The target was an ArsR-family transcriptional regulator from Methanosarcina.

Target sequence: MKKYIFTAFAVGMMRSNLITILLSSEKRTNLLILLKEKPRTIEEINNELDTNSVAILPQLKKLKENGLVIQEKKIYKLSLLGKIIVRKMDSLVKAFRRLENDCK

Starting minibinder sequence: TLLELLKALFEAFKKAKGSKSPPKSIIEEMEQVLQKMSDRGINSPEEQMEVIIEAFDVLQKLVKLVRKIRKAEKKKKQ

Predicted starting complex, target first:
């Protein structure tokens, strides 16, 4: 029973739509981290990520539909829970990178 | 990507001295989060995000545990 808990947990996370949205695209991850720093317009997002509205607007729509991003007029920002999730995601990635470096 | 890092984390824990079971409290937290993730009932986006926050908290505890185990192993090699 106990030896299957890691596998079950990993499978459960991989089935989560929200985990997939957070973790399946480096562009989406970078977008979330960019918005964690401050609210931004589409023009600022396109400039910082070296992208365009055709590529980025569907990503913003997906993030809004899942409650991670809020749009107020022309400004995109993280929701309250989105800020918490992105902060924890960033911390986890950094902790894992430190773990990988310890093994080198 | 982060997904690749997550897979690598689970594999690293399985290979390390973590072949010993995690503490029972961590296993219980994992089971509770897994139950919530498996719940196909009505899940608002807010409820889904809260479960993911709990999942990330558990993963952070696991990363810290693996790091502690590896540090203890390095001290033995002195």
């Amino acid at each position: 029973m106990k030896k299957y808990i890691f596998t079950a947990f990993a499978v459960g996370m991989m089935r989560s739509n929200l985990i997939t949205i957070l973790l399946s695209s480096e562009k989406r991850t970078n977008l979330l981290i960019l918005l964690k720093e401050k609210p931004r317009t589409i023009e600022e997002i396109n400039n910082e990520l070296d992208t365009n509205s055709v590529a980025i607007l569907p990503q913003l729509k997906k993030l809004k539909e899942n409650g991670l991003v809020i749009q107020e007029k022309k400004i995109y920002k993280l929701s309250l829970l989105g800020k918490i999730i992105v902060r924890k995601m960033d911390s986890l990635v950094k902790a894992f990178r430190r773990l990988e470096n310890d093994c080198k | 990507t982060l997904l690749e890092l997550l897979k690598a984390l689970f594999e690293a824990f399985k290979k390390a001295k973590g072949s010993k079971s995690p503490p029972k409290s961590i296993i219980e937290e994992m089971e509770q989060v897994l139950q919530k993730m498996s719940d196909r009932g009505i899940n608002s986006p807010e409820e889904q995000m809260e479960v993911i926050i709990e999942a990330f908290d558990v993963l952070q505890k696991l990363v810290k545990l693996v790091r502690k185990i590896r540090k203890a192993e390095k001290k033995k090699k002195q």

All structures and binding effects were predicted from computer-generated interfaces, and none was measured.

The first candidate carried L3M/F10L, which in the model appeared to leave the binder far worse at binding the target. In the starting design, both residues lay on the first helix, L3 against target M14 and F10 against target F6 and A10. The variant could not be placed reliably on the target. Replacing an aromatic ring with the smaller leucine may have left a gap, but the effects of the two mutations could not be separated. The starting design remained the template, the best design so far and the basis for the next candidate.

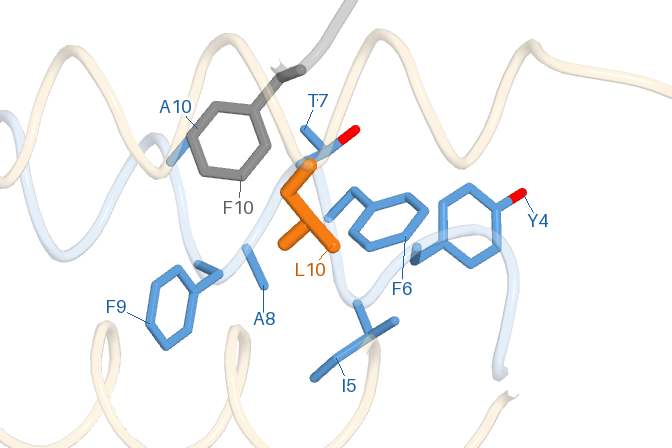
F10L near target F6, F9 and A10, with the variant laid onto the earlier pose, the old side chain in gray, the new one in orange and target residues in blue. Only one of the repeated predictions is pictured each time, with dashes for its possible hydrogen bonds; the description keeps to bonds found in a majority of the models.

When introduced into the third helix, I52A was predicted to impair binding severely. Binder I52 had rested against target L18 and I19, and the alanine variant yielded no dependable binding arrangement. A methyl group has much less reach than isoleucine and probably left this aliphatic patch poorly covered.

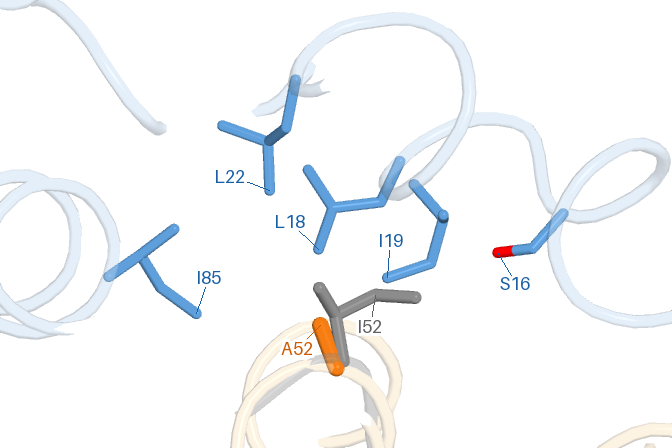
I52A beside target L18, I19 and L22.

For the binder carrying A55K, predicted association was strongly disfavored relative to the template. The small A55, on the third helix, had sat against target M13. Lysine would bring both length and charge into this nonpolar spot, a plausible cause of the loss, although the modelled complex was too uncertain to show it.

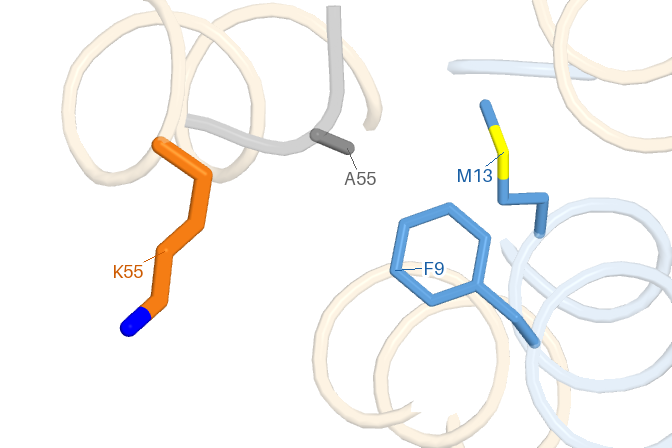
A55K near target F9 and M13, with the variant laid onto the earlier pose.

The computed affinity of M37L/V63A came out far behind that of the template. M37, on the binder's second helix, had covered target F9, G12 and M13, while V63, on the third, had touched target A95. Both mutations shortened hydrophobic side chains, and no well-defined complex emerged. Either or both could have been responsible, and the pair was discarded.

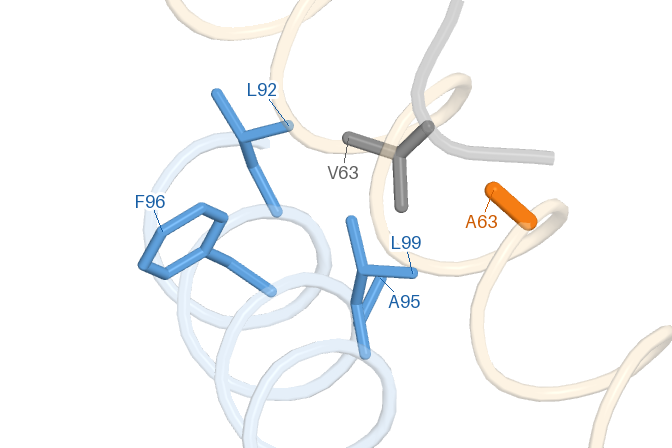
V63A near target A95, F96 and L99, with the variant laid onto the earlier pose.

The R70V variant showed improved predicted binding. Toward the end of the third helix, R70 had lain against target L99 and C103 and hydrogen-bonded to the L99 backbone. Valine gave up L99 and settled against target D102 and C103, while binder L6 lost its contact with target M13. These changes did not clearly explain the gain, though a compact side chain may cost less to immobilize than a long, flexible arginine. R70V was carried forward as the new template.

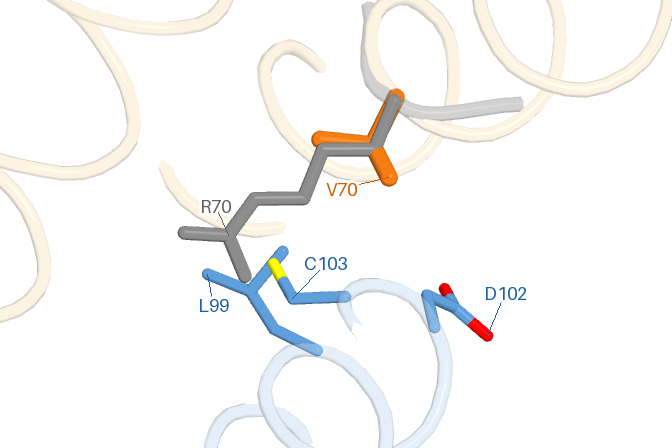
R70V beside target L99, D102 and C103.

In the model, M30K/R67I appeared to make binding much weaker than in the R70V template. M30, on the second helix, had been surrounded by target I5, F6 and F9. Binder R67 had lain along target R98 and L99, close to the like charge of R98 but salt-bridged to target D102. The variant had no trustworthy placement. Burying a lysine among hydrophobic residues and removing the salt bridge were both possible causes.

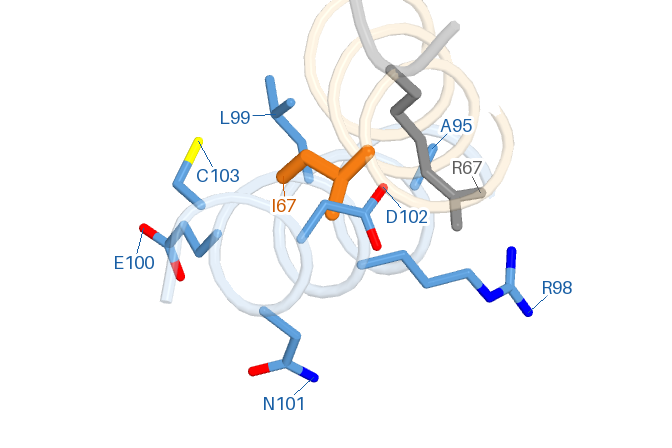
R67I near target R98, L99 and D102, with the variant laid onto the earlier pose.

Introducing D57W was predicted to impair binding greatly. On the third helix, D57 had lain against target K88 and formed a salt bridge with it. Tryptophan found no stable partner, and a new contact between binder A12 and target L99 evidently did not compensate. The position seemed to depend on complementary charge more than on side-chain area.

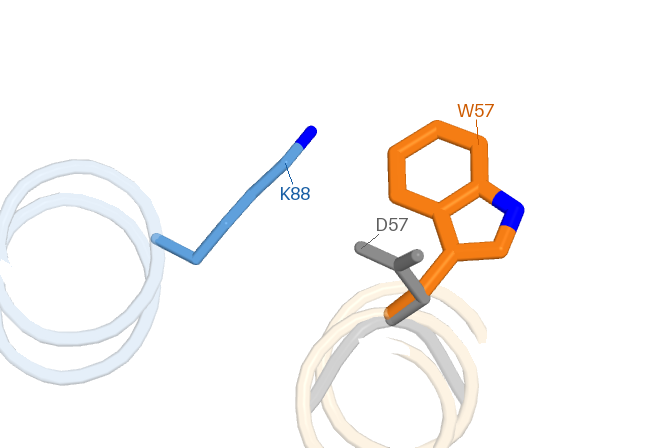
D57W beside target K88.

With L3M alone, predicted association was about on par with the template. Methionine preserved the contact with target M14 and also reached target A10, with no evident benefit, and it was not retained. Its tolerance here suggested that F10L had caused most of the loss in L3M/F10L, although the template had since acquired R70V.

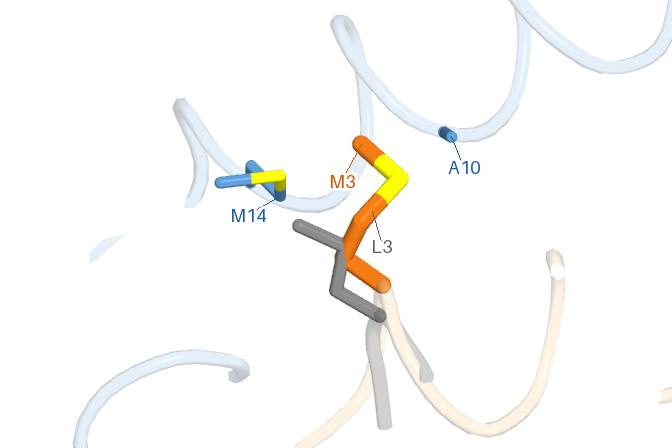
L3M beside target A10 and M14.

The computed affinity of V58I came out roughly even with that of the template. At this third-helix position, valine and isoleucine both touched target F9. The extra carbon was apparently accommodated without reaching a new partner, and the template kept its valine.

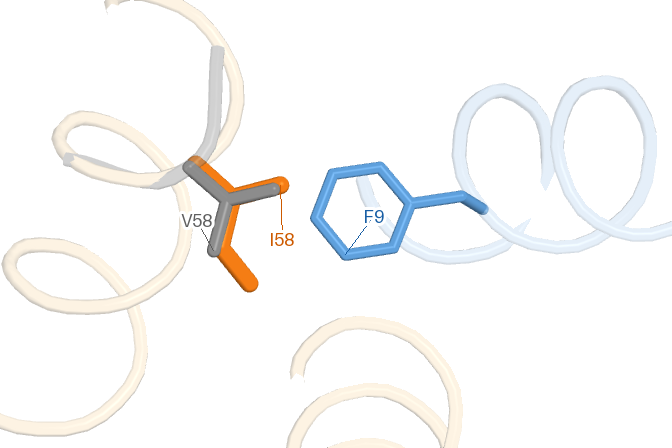
V58I beside target F9.

The A55Y/D57E variant showed reduced binding in the model. Glutamate preserved the salt bridge to target K88. Tyrosine exchanged the alanine's contact with target M13 for contacts with target A8, G12 and I19, and it hydrogen-bonded to the backbone of target A8 and F9. The binder shifted, however. Its L2 and L6 gained contacts in the target's F6/F9 region, while its P22 lost target F6 and its M30 lost target I5 and F6. The bulky tyrosine may have displaced the helices, but neither mutation was tested alone, and neither was kept.

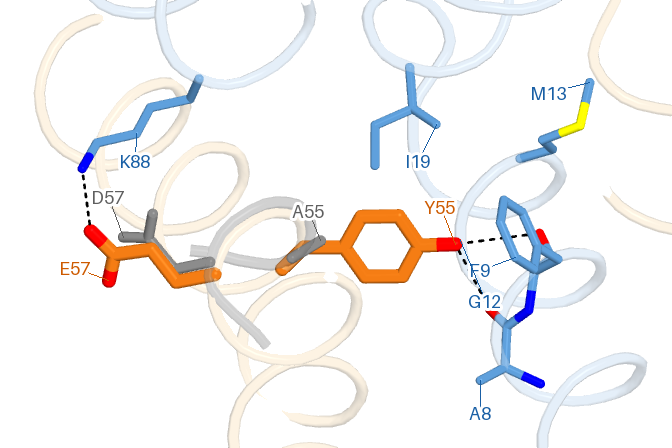
A55Y/D57E with target A8, F9, G12, M13, I19 and K88.

In the model, L5R appeared to leave the binder better at binding the target. L5, on the first helix, had leaned on target F96. Arginine maintained that contact and added a salt bridge to target E100, plausibly because its aliphatic stem could stand in for leucine while its charged tip reached the carboxylate. Nearby, binder T1, L2 and L3 gained contacts with target S24, F96 and L23, respectively. On the third helix, E46, M49 and F56 lost contacts with target L81, G67 and M13, respectively. The template became L5R/R70V.

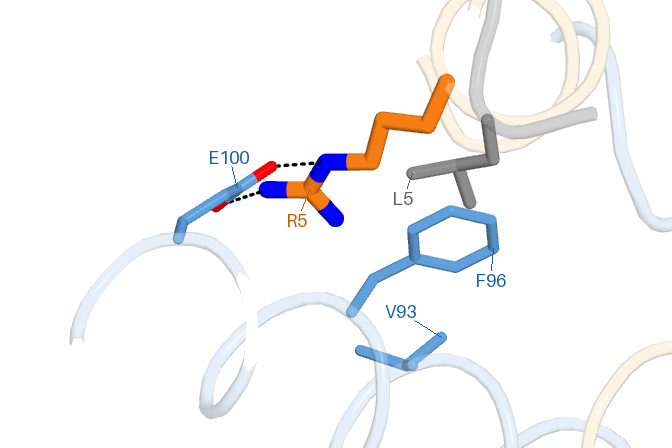
L5R beside target V93, F96 and E100.

When introduced into this new template, I52A again impaired predicted binding, though by a smaller margin than before. Alanine still touched target I19 but no longer reached L18. Binder F56 gained target L92, but the first helix loosened, losing among other contacts a backbone hydrogen bond between binder L3 and target L23. The losses in both backgrounds suggested that position 52 needed the reach of a larger hydrophobic residue.

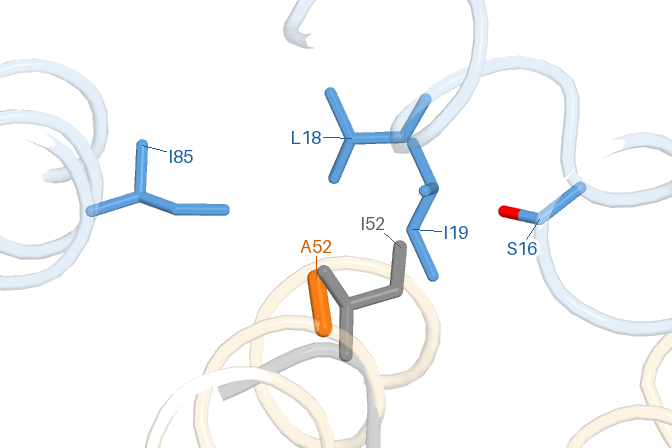
I52A with target S16, L18, I19 and I85.

For the binder carrying F10Y, modelled association was heavily disfavored relative to the template. Binder F10 had by then been nestled among target F6, F9 and A10, whereas tyrosine retained only F6. The binder moved, and although its F56 gained target L92, its T1 left target S24 and its L2 left target V93 and F96. The added hydroxyl probably fitted poorly in a close, nonpolar site.

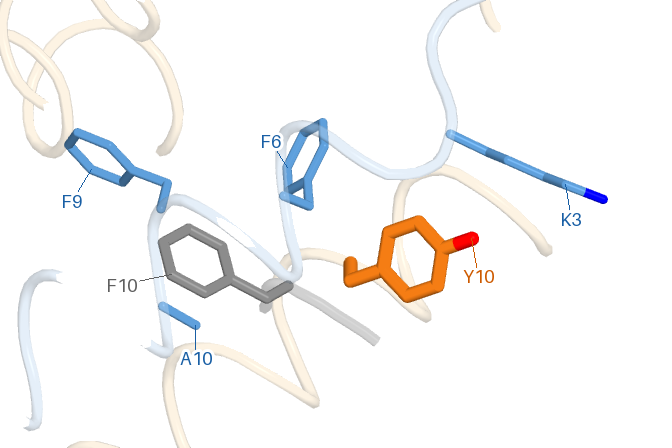
F10Y beside target F6, F9 and A10.

The predicted affinity of L34M fell behind that of the template. On the second helix, methionine kept the leucine's contacts with target A8 and F9 and added target I5. The third helix also gained contacts, but binder T1 lost target S24, and binder K14 lost both target F6 and a hydrogen bond to target T7. The longer, more flexible side chain may have extended local packing at the expense of the first helix's fit.

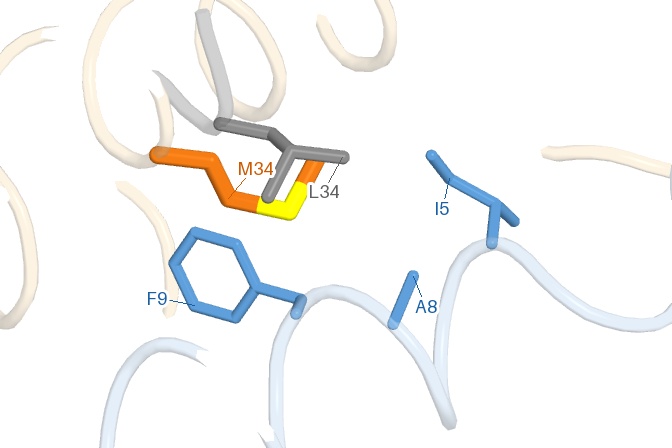
L34M beside target I5, A8 and F9.

The M37Y variant showed sharply reduced predicted binding. Tyrosine remained against target G12 and M13 but lost target F9. Binder E46 and F56 gained contacts, while binder F10 parted from target F9, T1 from target S24, and L3 lost its backbone hydrogen bond to target L23. Because glycine lets a neighboring helix approach closely, a rigid ring opposite target G12 may have acted as a wedge.

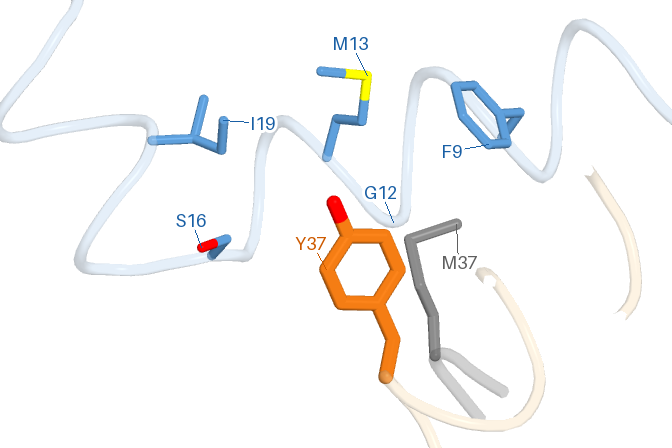
M37Y beside target F9, G12 and M13.

In the model, F10W appeared to leave the binder worse at binding than the template. Like tyrosine, tryptophan kept target F6 but lost target F9 and A10. Binder L6 picked up target A10, yet T1 and L2 again lost contacts with target S24, V93 and F96. Both larger aromatic residues had thus fared poorly, suggesting a site closely matched to phenylalanine. The template remained L5R/R70V.

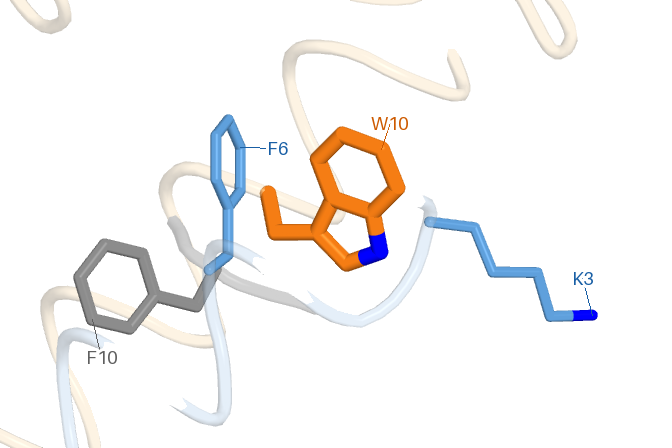
F10W near target K3 and F6, with the old binder laid onto the new pose.

Introduced together, M37L/Q60K improved predicted binding, and both mutations were retained. Leucine stayed against target G12 and M13 and gave up target F9. Since tyrosine had done the same, that lost contact alone was unlikely to explain the M37Y result. On the third helix, Q60 had rested against target S91, and lysine formed a hydrogen bond to it. The gain could not be assigned to either mutation alone. It did make V63A the likelier cause of the earlier M37L/V63A loss, although the backgrounds differed.

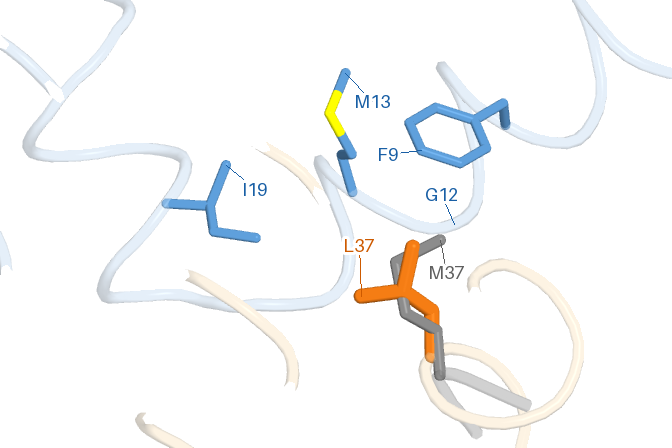
M37L beside target F9, G12 and M13.

The best design overall was L5R/M37L/Q60K/R70V, which was predicted to bind far better than the starting minibinder.

Final sequence: TLLERLKALFEAFKKAKGSKSPPKSIIEEMEQVLQKLSDRGINSPEEQMEVIIEAFDVLKKLVKLVRKIVKAEKKKKQ

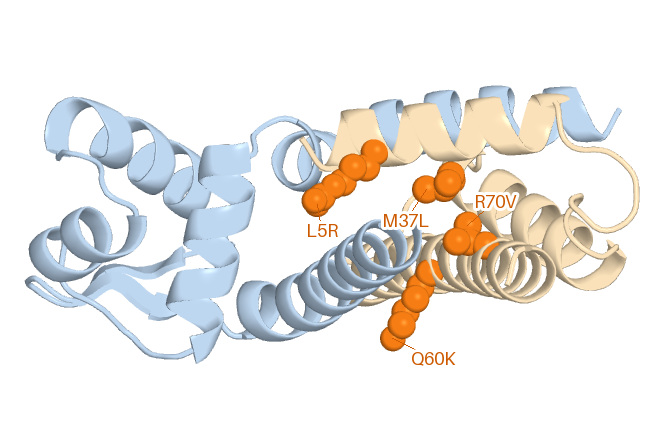
The final complex, with the target in pale blue, the binder in pale orange and the side chains that differ from the start as orange spheres.

The predictions favored a binder that covered this target's hydrophobic helices with closely fitted nonpolar side chains. Phenylalanine suited binder position 10, against target F6, F9 and A10. Leucine suited position 34, against target A8 and F9, and isoleucine suited position 52, against target L18 and I19. Position 37 accommodated leucine or methionine opposite target G12 and M13, and position 55 fared best as a small alanine. Binder M30 and V63 also seemed worth preserving, although the evidence came only from paired mutations. Binder L2, M49, F56 and L59 made broad hydrophobic contacts but were never varied, while positions 3 and 58 tolerated conservative changes.

Around this core, the predictions favored an acidic residue at binder position 57 for target K88, arginine at 5 for target F96 and E100, and a compact valine at 70 near target C103. The best design also kept the salt bridge from binder R67 to target D102, and its K60, introduced with L37, hydrogen-bonded to target S91. The changes to avoid were placing charge in the nonpolar core, enlarging the residues at 10, 37 or 55, trimming I52 and removing the partner of target K88. New local contacts did not ensure better predicted binding, particularly when the binder's first helix lost its hold on the target.